# Nanobody variants against a bacterial DUF3791 domain-containing protein

Target sequence: MDEKSQIIYMQTRLTRLAAERWKMSLPQVATLFEEKGVYHYIAKMWDLFHVEGDLAVLDDVKQYLDAKGATCG

Starting nanobody, numbered sequentially along the chain: EVQLVESGGGVVQPGGSLRLSCAASGFTISDYDMYWYRQAAGIERELIASIVGSDIKKYVDSVKGRFTISRDNSENTMYLQMNSLRAEDTGLYYCTADKDIYSRRRTTIIEYWGQGTLVTVSS

A model of the two together, with the target as the first chain:
């Protein structure tokens, strides 16, 4: 699987994981992630994120969202 | 006009130190997410460090404990302090800044890149 596909797969997994952990619908998470640039952030941080576990990546995404003034879960 | 200019690269022996600067003009660095990347010959650019929001700093494992990212808002400059340098740290080092633009109910990211500064670690 090439790097672009691996990044998309992580973006998808994190959307589902955030919905579950933050008690939000998938569309709500997808909208939040699009509006705050989370999908771009995951791609930008790939060299760090691909060697972390998904829960650790979600924690990093939560930290990023908090820095952008977002309220979630 | 947005401009990023890296400086501070050079030739250094293994175990040595360098401090890179990324001077920004045309924007206020505290409003942007900023990153350092490096590119060795024949390899794609790789992330080294990031500074996001209220100075949230992250590093890839290969540089943790040796490199420190920082920024000085009064000088509008980001820094990378590189200690305990190794041959594998040789490469062209770039700073970048991301601007989020909300348009048509979606965020567009504009990336700004410097020209790069060369770091050579050799005995």
């Amino acid at each position: 699987m090439d790097e672009k596909s691996q990044i998309i797969y992580m973006q998808t997994r994190l959307t589902r994981l955030a919905a579950e952990r933050w008690k939000m619908s998938l569309p709500q998470v997808a909208t939040l992630f699009e509006e705050k640039g989370v999908y771009h952030y995951i791609a930008k941080m790939w060299d760090l994120f691909h060697v972390e576990g998904d829960l650790a990546v979600l924690d990093d995404v939560k930290q990023y969202l908090d820095a952008k003034g977002a309220t979630c879960g | 006009e947005v401009q990023l200019v890296e400086s501070g690269g050079g030739v250094v022996q293994p175990g040595g130190s360098l401090r890179l600067s990324c001077a920004a003009s045309g924007f206020t660095i505290s409003d942007y997410d900023m990153y350092w990347y490096r590119q060795a010959a024949g390899i794609e650019r790789e992330l080294i460090a990031s500074i996001v929001g209220s100075d949230i700093k992250k590093y890839v494992d290969s540089v943790k404990g040796r490199f420190t990212i920082s920024r000085d808002n009064s000088e509008n400059t980001m820094y990378l302090q590189m200690n305990s340098l190794r041959a594998e740290d040789t490469g062209l080092y770039y700073c970048t800044a991301d601007k989020d633009i909300y348009s048509r109910r979606r965020t567009t990211i504009i990336e700004y890149w410097g020209q790069g500064t060369l770091v050579t670690v050799s005995s």

All structures and binding outcomes here are computed predictions, not measurements.

## The CDR3 and CDR2 edges

What does Tyr102Leu do in CDR3, where the tyrosine only grazes target Glu35? Predicted binding is about the same as for the starting design, which remains the reference. Leucine grazes the same residue, suggesting that the aromatic ring contributes little here.

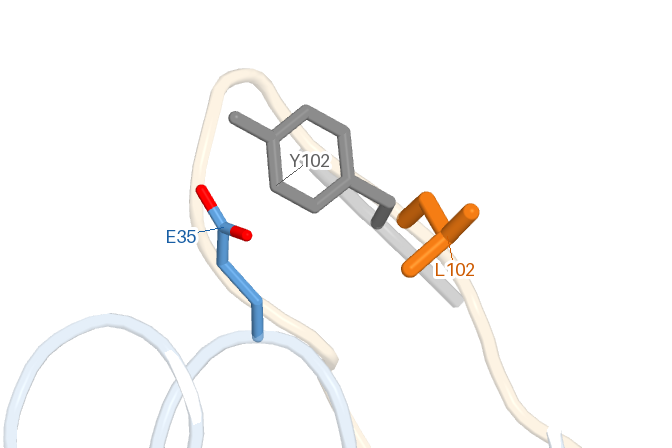
Tyr102Leu beside target Glu35, with the old side chain in gray, the new one in orange and target residues in blue. Dashes in these pictures mark polar contacts in a single prediction; the text goes by what most predictions agree on, which may be fewer bonds.

How does Gly53Leu fare in CDR2, where glycine just brushes target Ala67? It ranks level with the reference and is not kept. Leucine rests against target Lys68, but binder Asp100 loses its salt bridge to that lysine. These and other shifts may cancel out.

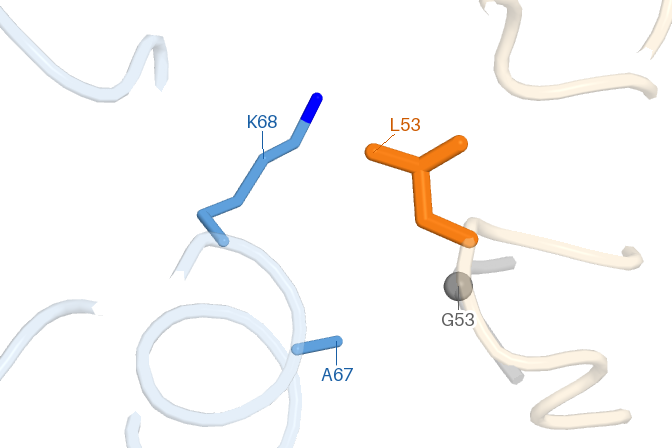
Gly53Leu with target Ala67 and Lys68.

## The surface around target Met45 and Asp60

What follows from Lys58Glu? This CDR2 lysine lies against target Met45, Leu48 and Asp60, forming a salt bridge with Asp60 and a hydrogen bond with Gln63. Predicted binding is far weaker, so lysine stays. The variant cannot be placed reliably on the target, but a likely cause is that attraction to Asp60 becomes repulsion.

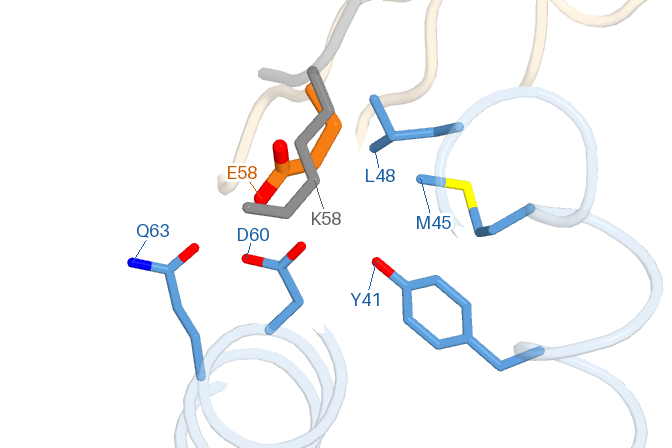
Lys58Glu with target Met45, Leu48, Asp60 and Gln63.

What about Tyr35Glu + Lys58Val + Thr107Asn? Besides the lysine, this replaces a CDR1 tyrosine lying on target Lys44 and Met45, and a CDR3 threonine hydrogen-bonded to the backbone of target Glu35. The design ranks far worse and is dropped. No trustworthy binding arrangement emerges. Valine cannot form the lysine's salt bridge, though any of the three changes could contribute.

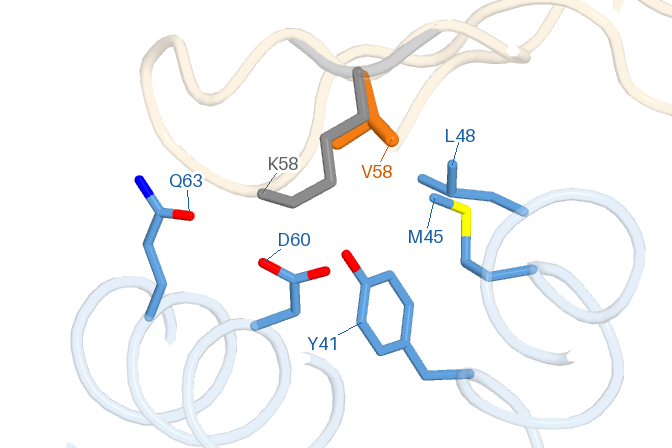
Lys58Val, overlaid on the earlier design's pose, near target Met45, Asp60 and Gln63.

How does Val52Trp + Lys58Ile + Thr107Lys compare? Binder Val52 sits against target Tyr64, while Lys58 and Thr107 make the polar links just described. The combination is expected to reduce affinity sharply, and the reference stands. Its placement is again uncertain. Crowding by tryptophan and loss of the salt bridge are both plausible, but cannot be separated here.

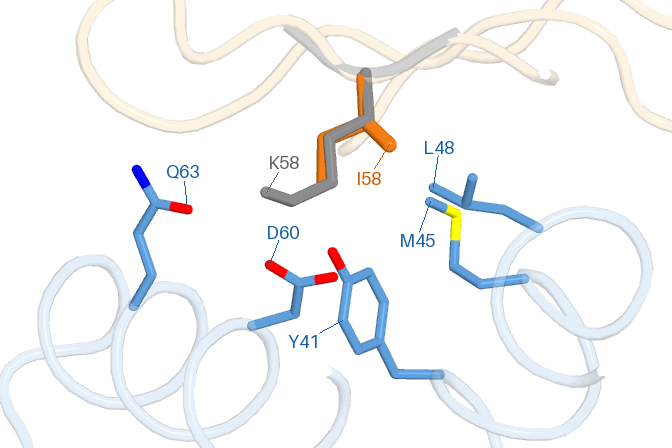
Lys58Ile, superimposed on the earlier design's pose, near target Met45, Asp60 and Gln63.

## The rims near target Gln63 and Glu35

What happens with Ile56Leu, at a CDR2 position resting on target Gln63? The modelled interaction gets stronger, and this design becomes the reference. Leucine keeps the Gln63 contact and also reaches target Ala67, although binder Val60 loses touch with target Leu48. Branching farther from the backbone may fit the same hydrophobic bulk more closely to this helix.

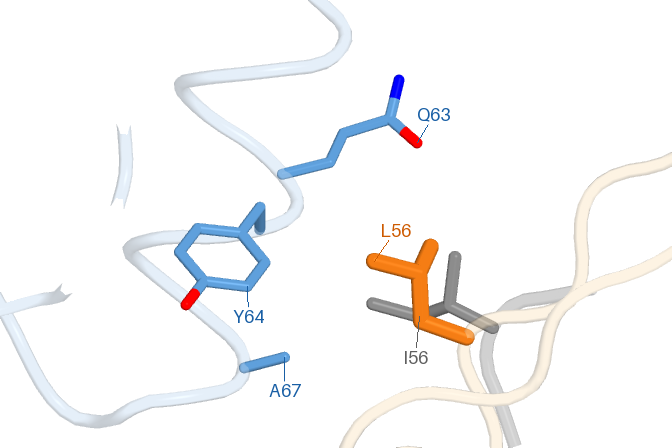
Ile56Leu with target Gln63, Tyr64 and Ala67.

What is the effect of Arg105Gly in CDR3, where arginine makes only glancing contact with target Glu35? It is expected to enhance affinity and joins Leu56 in the reference. Glycine has no stable contact of its own, but binder Asp100 now meets target Gly37, and binder Thr107 hydrogen-bonds to target Glu34. Glycine's backbone freedom may let the loop settle more favorably.

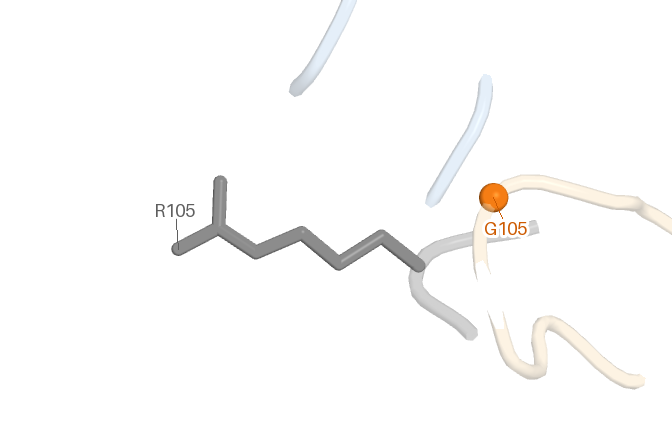
Arg105Gly, with the old binder overlaid on the new pose and no target residue near enough to draw.

## The center, from target His40 to Asp60

What comes of Tyr35Trp + Ser50Val + Glu111Gln? In the reference, Tyr35 lies on target Lys44 and Met45, Ser50 in CDR2 touches that methionine, and Glu111 in CDR3 pairs with that lysine. Predicted binding is weaker, and the changes are discarded. Tryptophan adds contact with target Tyr41, but valine and glutamine scarcely reach their partners. Hydrogen bonds from binder Tyr37 to the target Lys44 backbone and from binder Asp98 to target His40 also vanish. The lost polar links may outweigh the added packing, though no single change can be blamed.

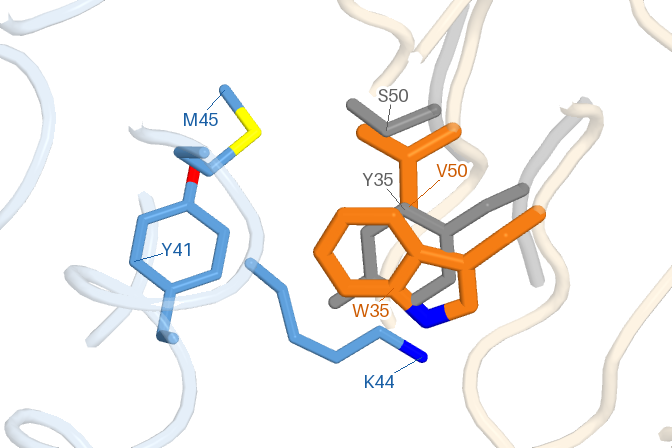
Tyr35Trp and Ser50Val with target Tyr41, Lys44 and Met45.

What does Lys58Ile do alone? In the current reference, the lysine touches target Met45 and has polar links to Asp60 and Gln63. The modelled interaction gets much weaker, so the change is rejected. Isoleucine still contacts Met45 but makes neither polar link, and new contacts elsewhere apparently fail to compensate. This points to the importance of lysine's charged tip.

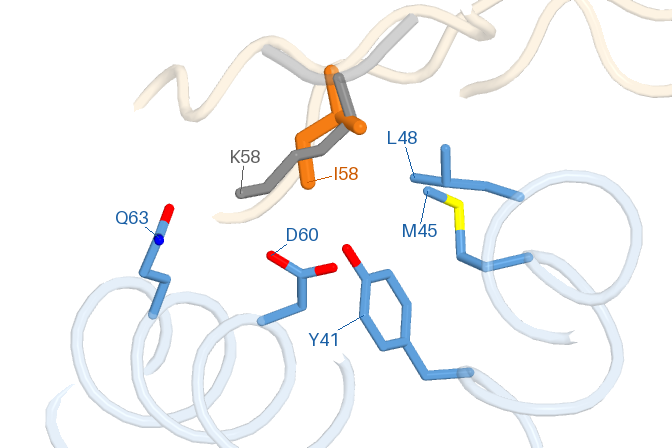
Lys58Ile with target Met45, Asp60 and Gln63.

How does Thr96Ser fare, at a CDR3 position that skims target Lys44? The ranking is essentially unchanged, and threonine is retained. Serine skims the same lysine, binder Tyr37 loses its contacts there, and the hydrogen bond to target His40 passes from binder Asp98 to Asp100. Threonine's methyl group seems dispensable.

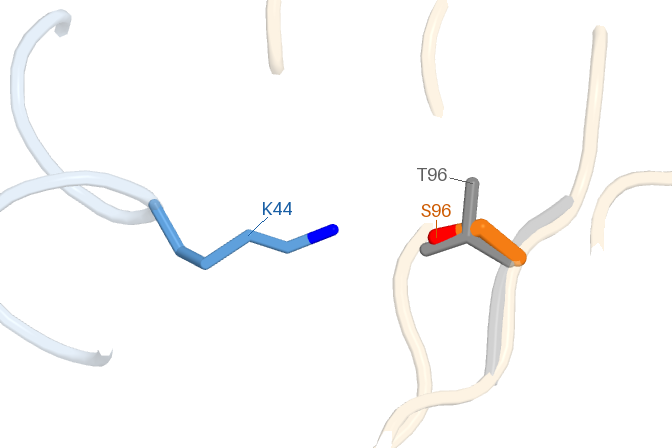
Thr96Ser beside target Lys44.

What happens when Asp98Gly removes a CDR3 side chain that hydrogen-bonds to target His40 and forms a salt bridge with target Lys44? Predicted binding holds about steady, and the reference stays. Glycine makes no lasting contact, but binder Asp100 picks up a hydrogen bond to His40. That replacement, with binder Glu111 still paired to Lys44, may cushion the loss.

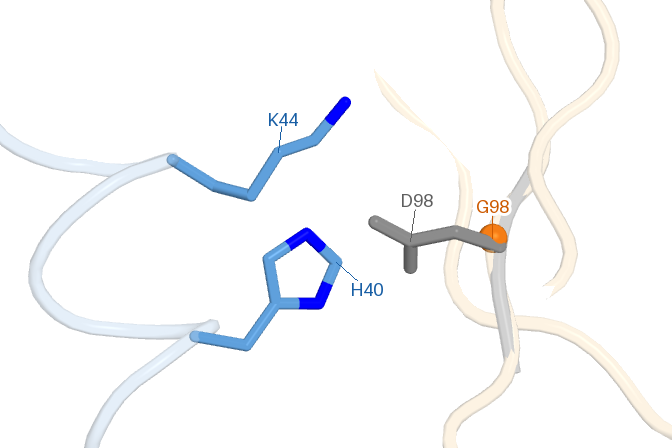
Asp98Gly with target His40 and Lys44.

Where does Lys58Thr rank, with a short polar residue replacing the lysine that meets target Met45, Asp60 and Gln63? It ranks worse and is set aside. Threonine keeps only the Met45 contact, presumably lacking the reach and charge for the others. The contacts do not clearly explain why it costs less than isoleucine.

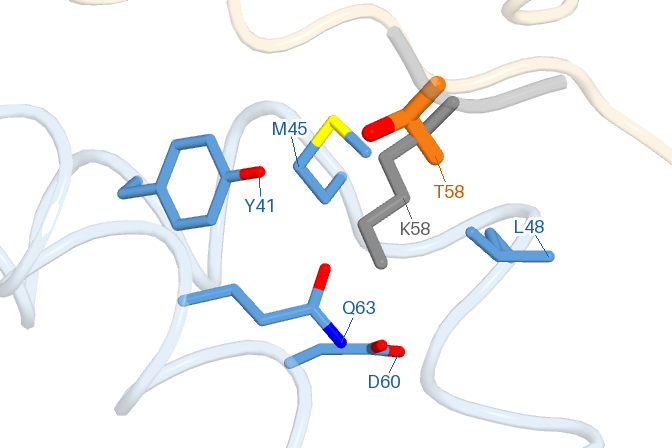
Lys58Thr with target Met45, Asp60 and Gln63.

## Across the CDR loops

What results from Gly53Ala + Lys58Leu + Tyr102Arg? In the reference, Gly53 brushes target Ala67, Lys58 pairs with target Asp60, and Tyr102 now lies against target Glu34 and Glu35. Predicted binding is far weaker, and none of the changes is kept. There is no dependable model of the complex. Losing the lysine is the likeliest cause, given the single changes there, although the other two may contribute.

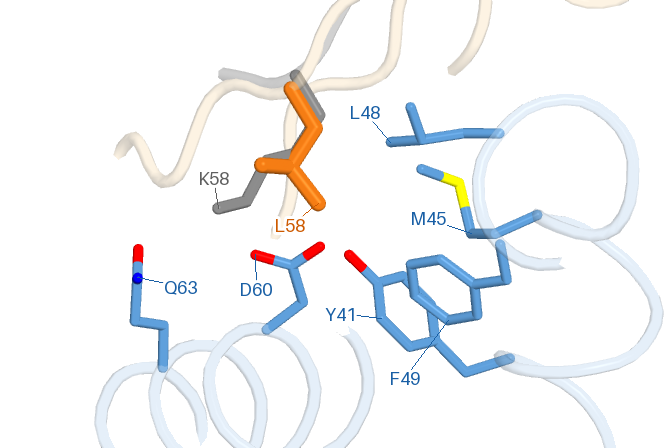
Lys58Leu with target Met45, Phe49, Asp60 and Gln63.

How does Lys58Ala compare, trimming the partner of target Met45, Asp60 and Gln63 to a methyl group? It is expected to reduce affinity greatly, leaving the reference in place. Alanine hardly reaches target Met45 and Leu48. Since a small residue also fares poorly, lost interactions explain this position better than crowding does.

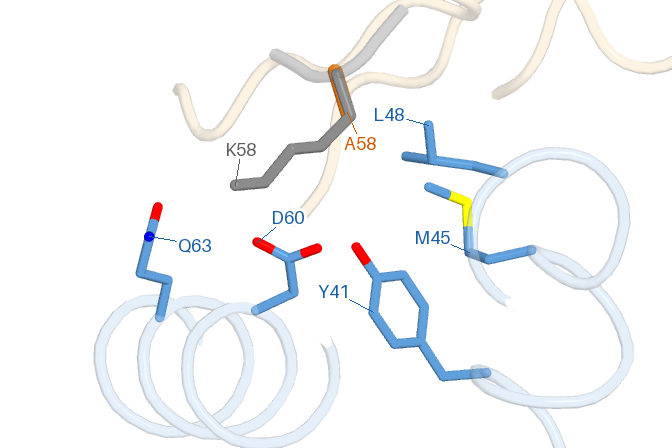
Lys58Ala with target Met45, Leu48, Asp60 and Gln63.

What about Ser54Asp + Asp100Val + Tyr102Ala? Binder Ser54 in CDR2 has no regular partner, Asp100 rests on target Gly37 and His40, and Tyr102 on target Glu34 and Glu35. The design ranks better and becomes the reference. Asp54 also has no partner, Val100 keeps both contacts, and Ala102 keeps only Glu35. Binder Leu56 loses its contact with target Ala67. Removing a negative charge near the target's two glutamates may help, but no one change can be credited.

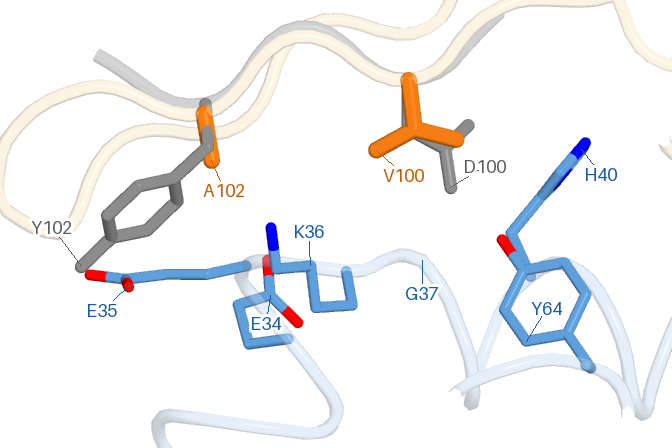
Asp100Val and Tyr102Ala with target Glu34, Glu35, Gly37 and His40.

What does Tyr35Gln do in CDR1, where the ring lies across target Lys44 and Met45? The modelled interaction is about as strong as before, and tyrosine stays. Glutamine touches only Lys44, which gains a salt bridge with binder Asp33 and loses one with binder Glu111. This exchange of partners may help the interface accommodate the missing ring.

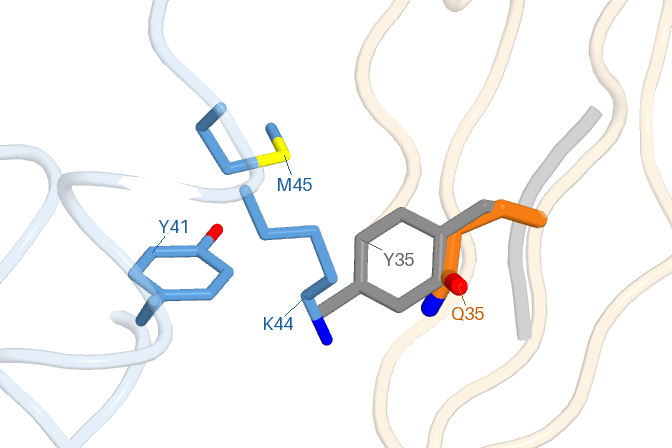
Tyr35Gln with target Tyr41, Lys44 and Met45.

## The whole interface

The best design carries Ser54Asp + Ile56Leu + Asp100Val + Tyr102Ala + Arg105Gly. Its predicted binding is far stronger than the starting design's, and its interface is modelled with confidence.

Final sequence: EVQLVESGGGVVQPGGSLRLSCAASGFTISDYDMYWYRQAAGIERELIASIVGDDLKKYVDSVKGRFTISRDNSENTMYLQMNSLRAEDTGLYYCTADKVIASRGRTTIIEYWGQGTLVTVSS

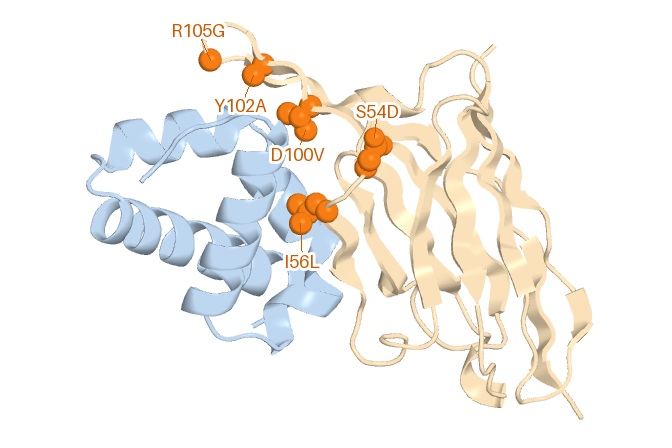
The final complex, with the target in pale blue, the binder in pale orange and side chains that differ from the start as orange spheres.

Above all, the predictions favor lysine at binder position 58, long and positively charged, to touch target Met45 and reach Asp60 and Gln63. Every design replacing it ranks worse, whether the substitute is acidic, hydrophobic, polar or small. Nearby, they prefer leucine to isoleucine at position 56, against target Gln63 and Tyr64.

In CDR3 they favor glycine at 105 and, as a set with Asp54 in CDR2, small nonpolar residues at 100 and 102. Binder Tyr35, Tyr37, Asp98 and Glu111 surround target Lys44. Tyr35Gln and Asp98Gly are each tolerated, but the predictions argue against combining bulkier residues at 35 and 50 with loss of the charge at 111.

The final model also pairs binder Asp33 with target Lys68, and sets the hydrophobic binder residues Leu47, Val52 and Ile109 against target Met45, Tyr64 and His40, respectively, although no design tests these contacts individually.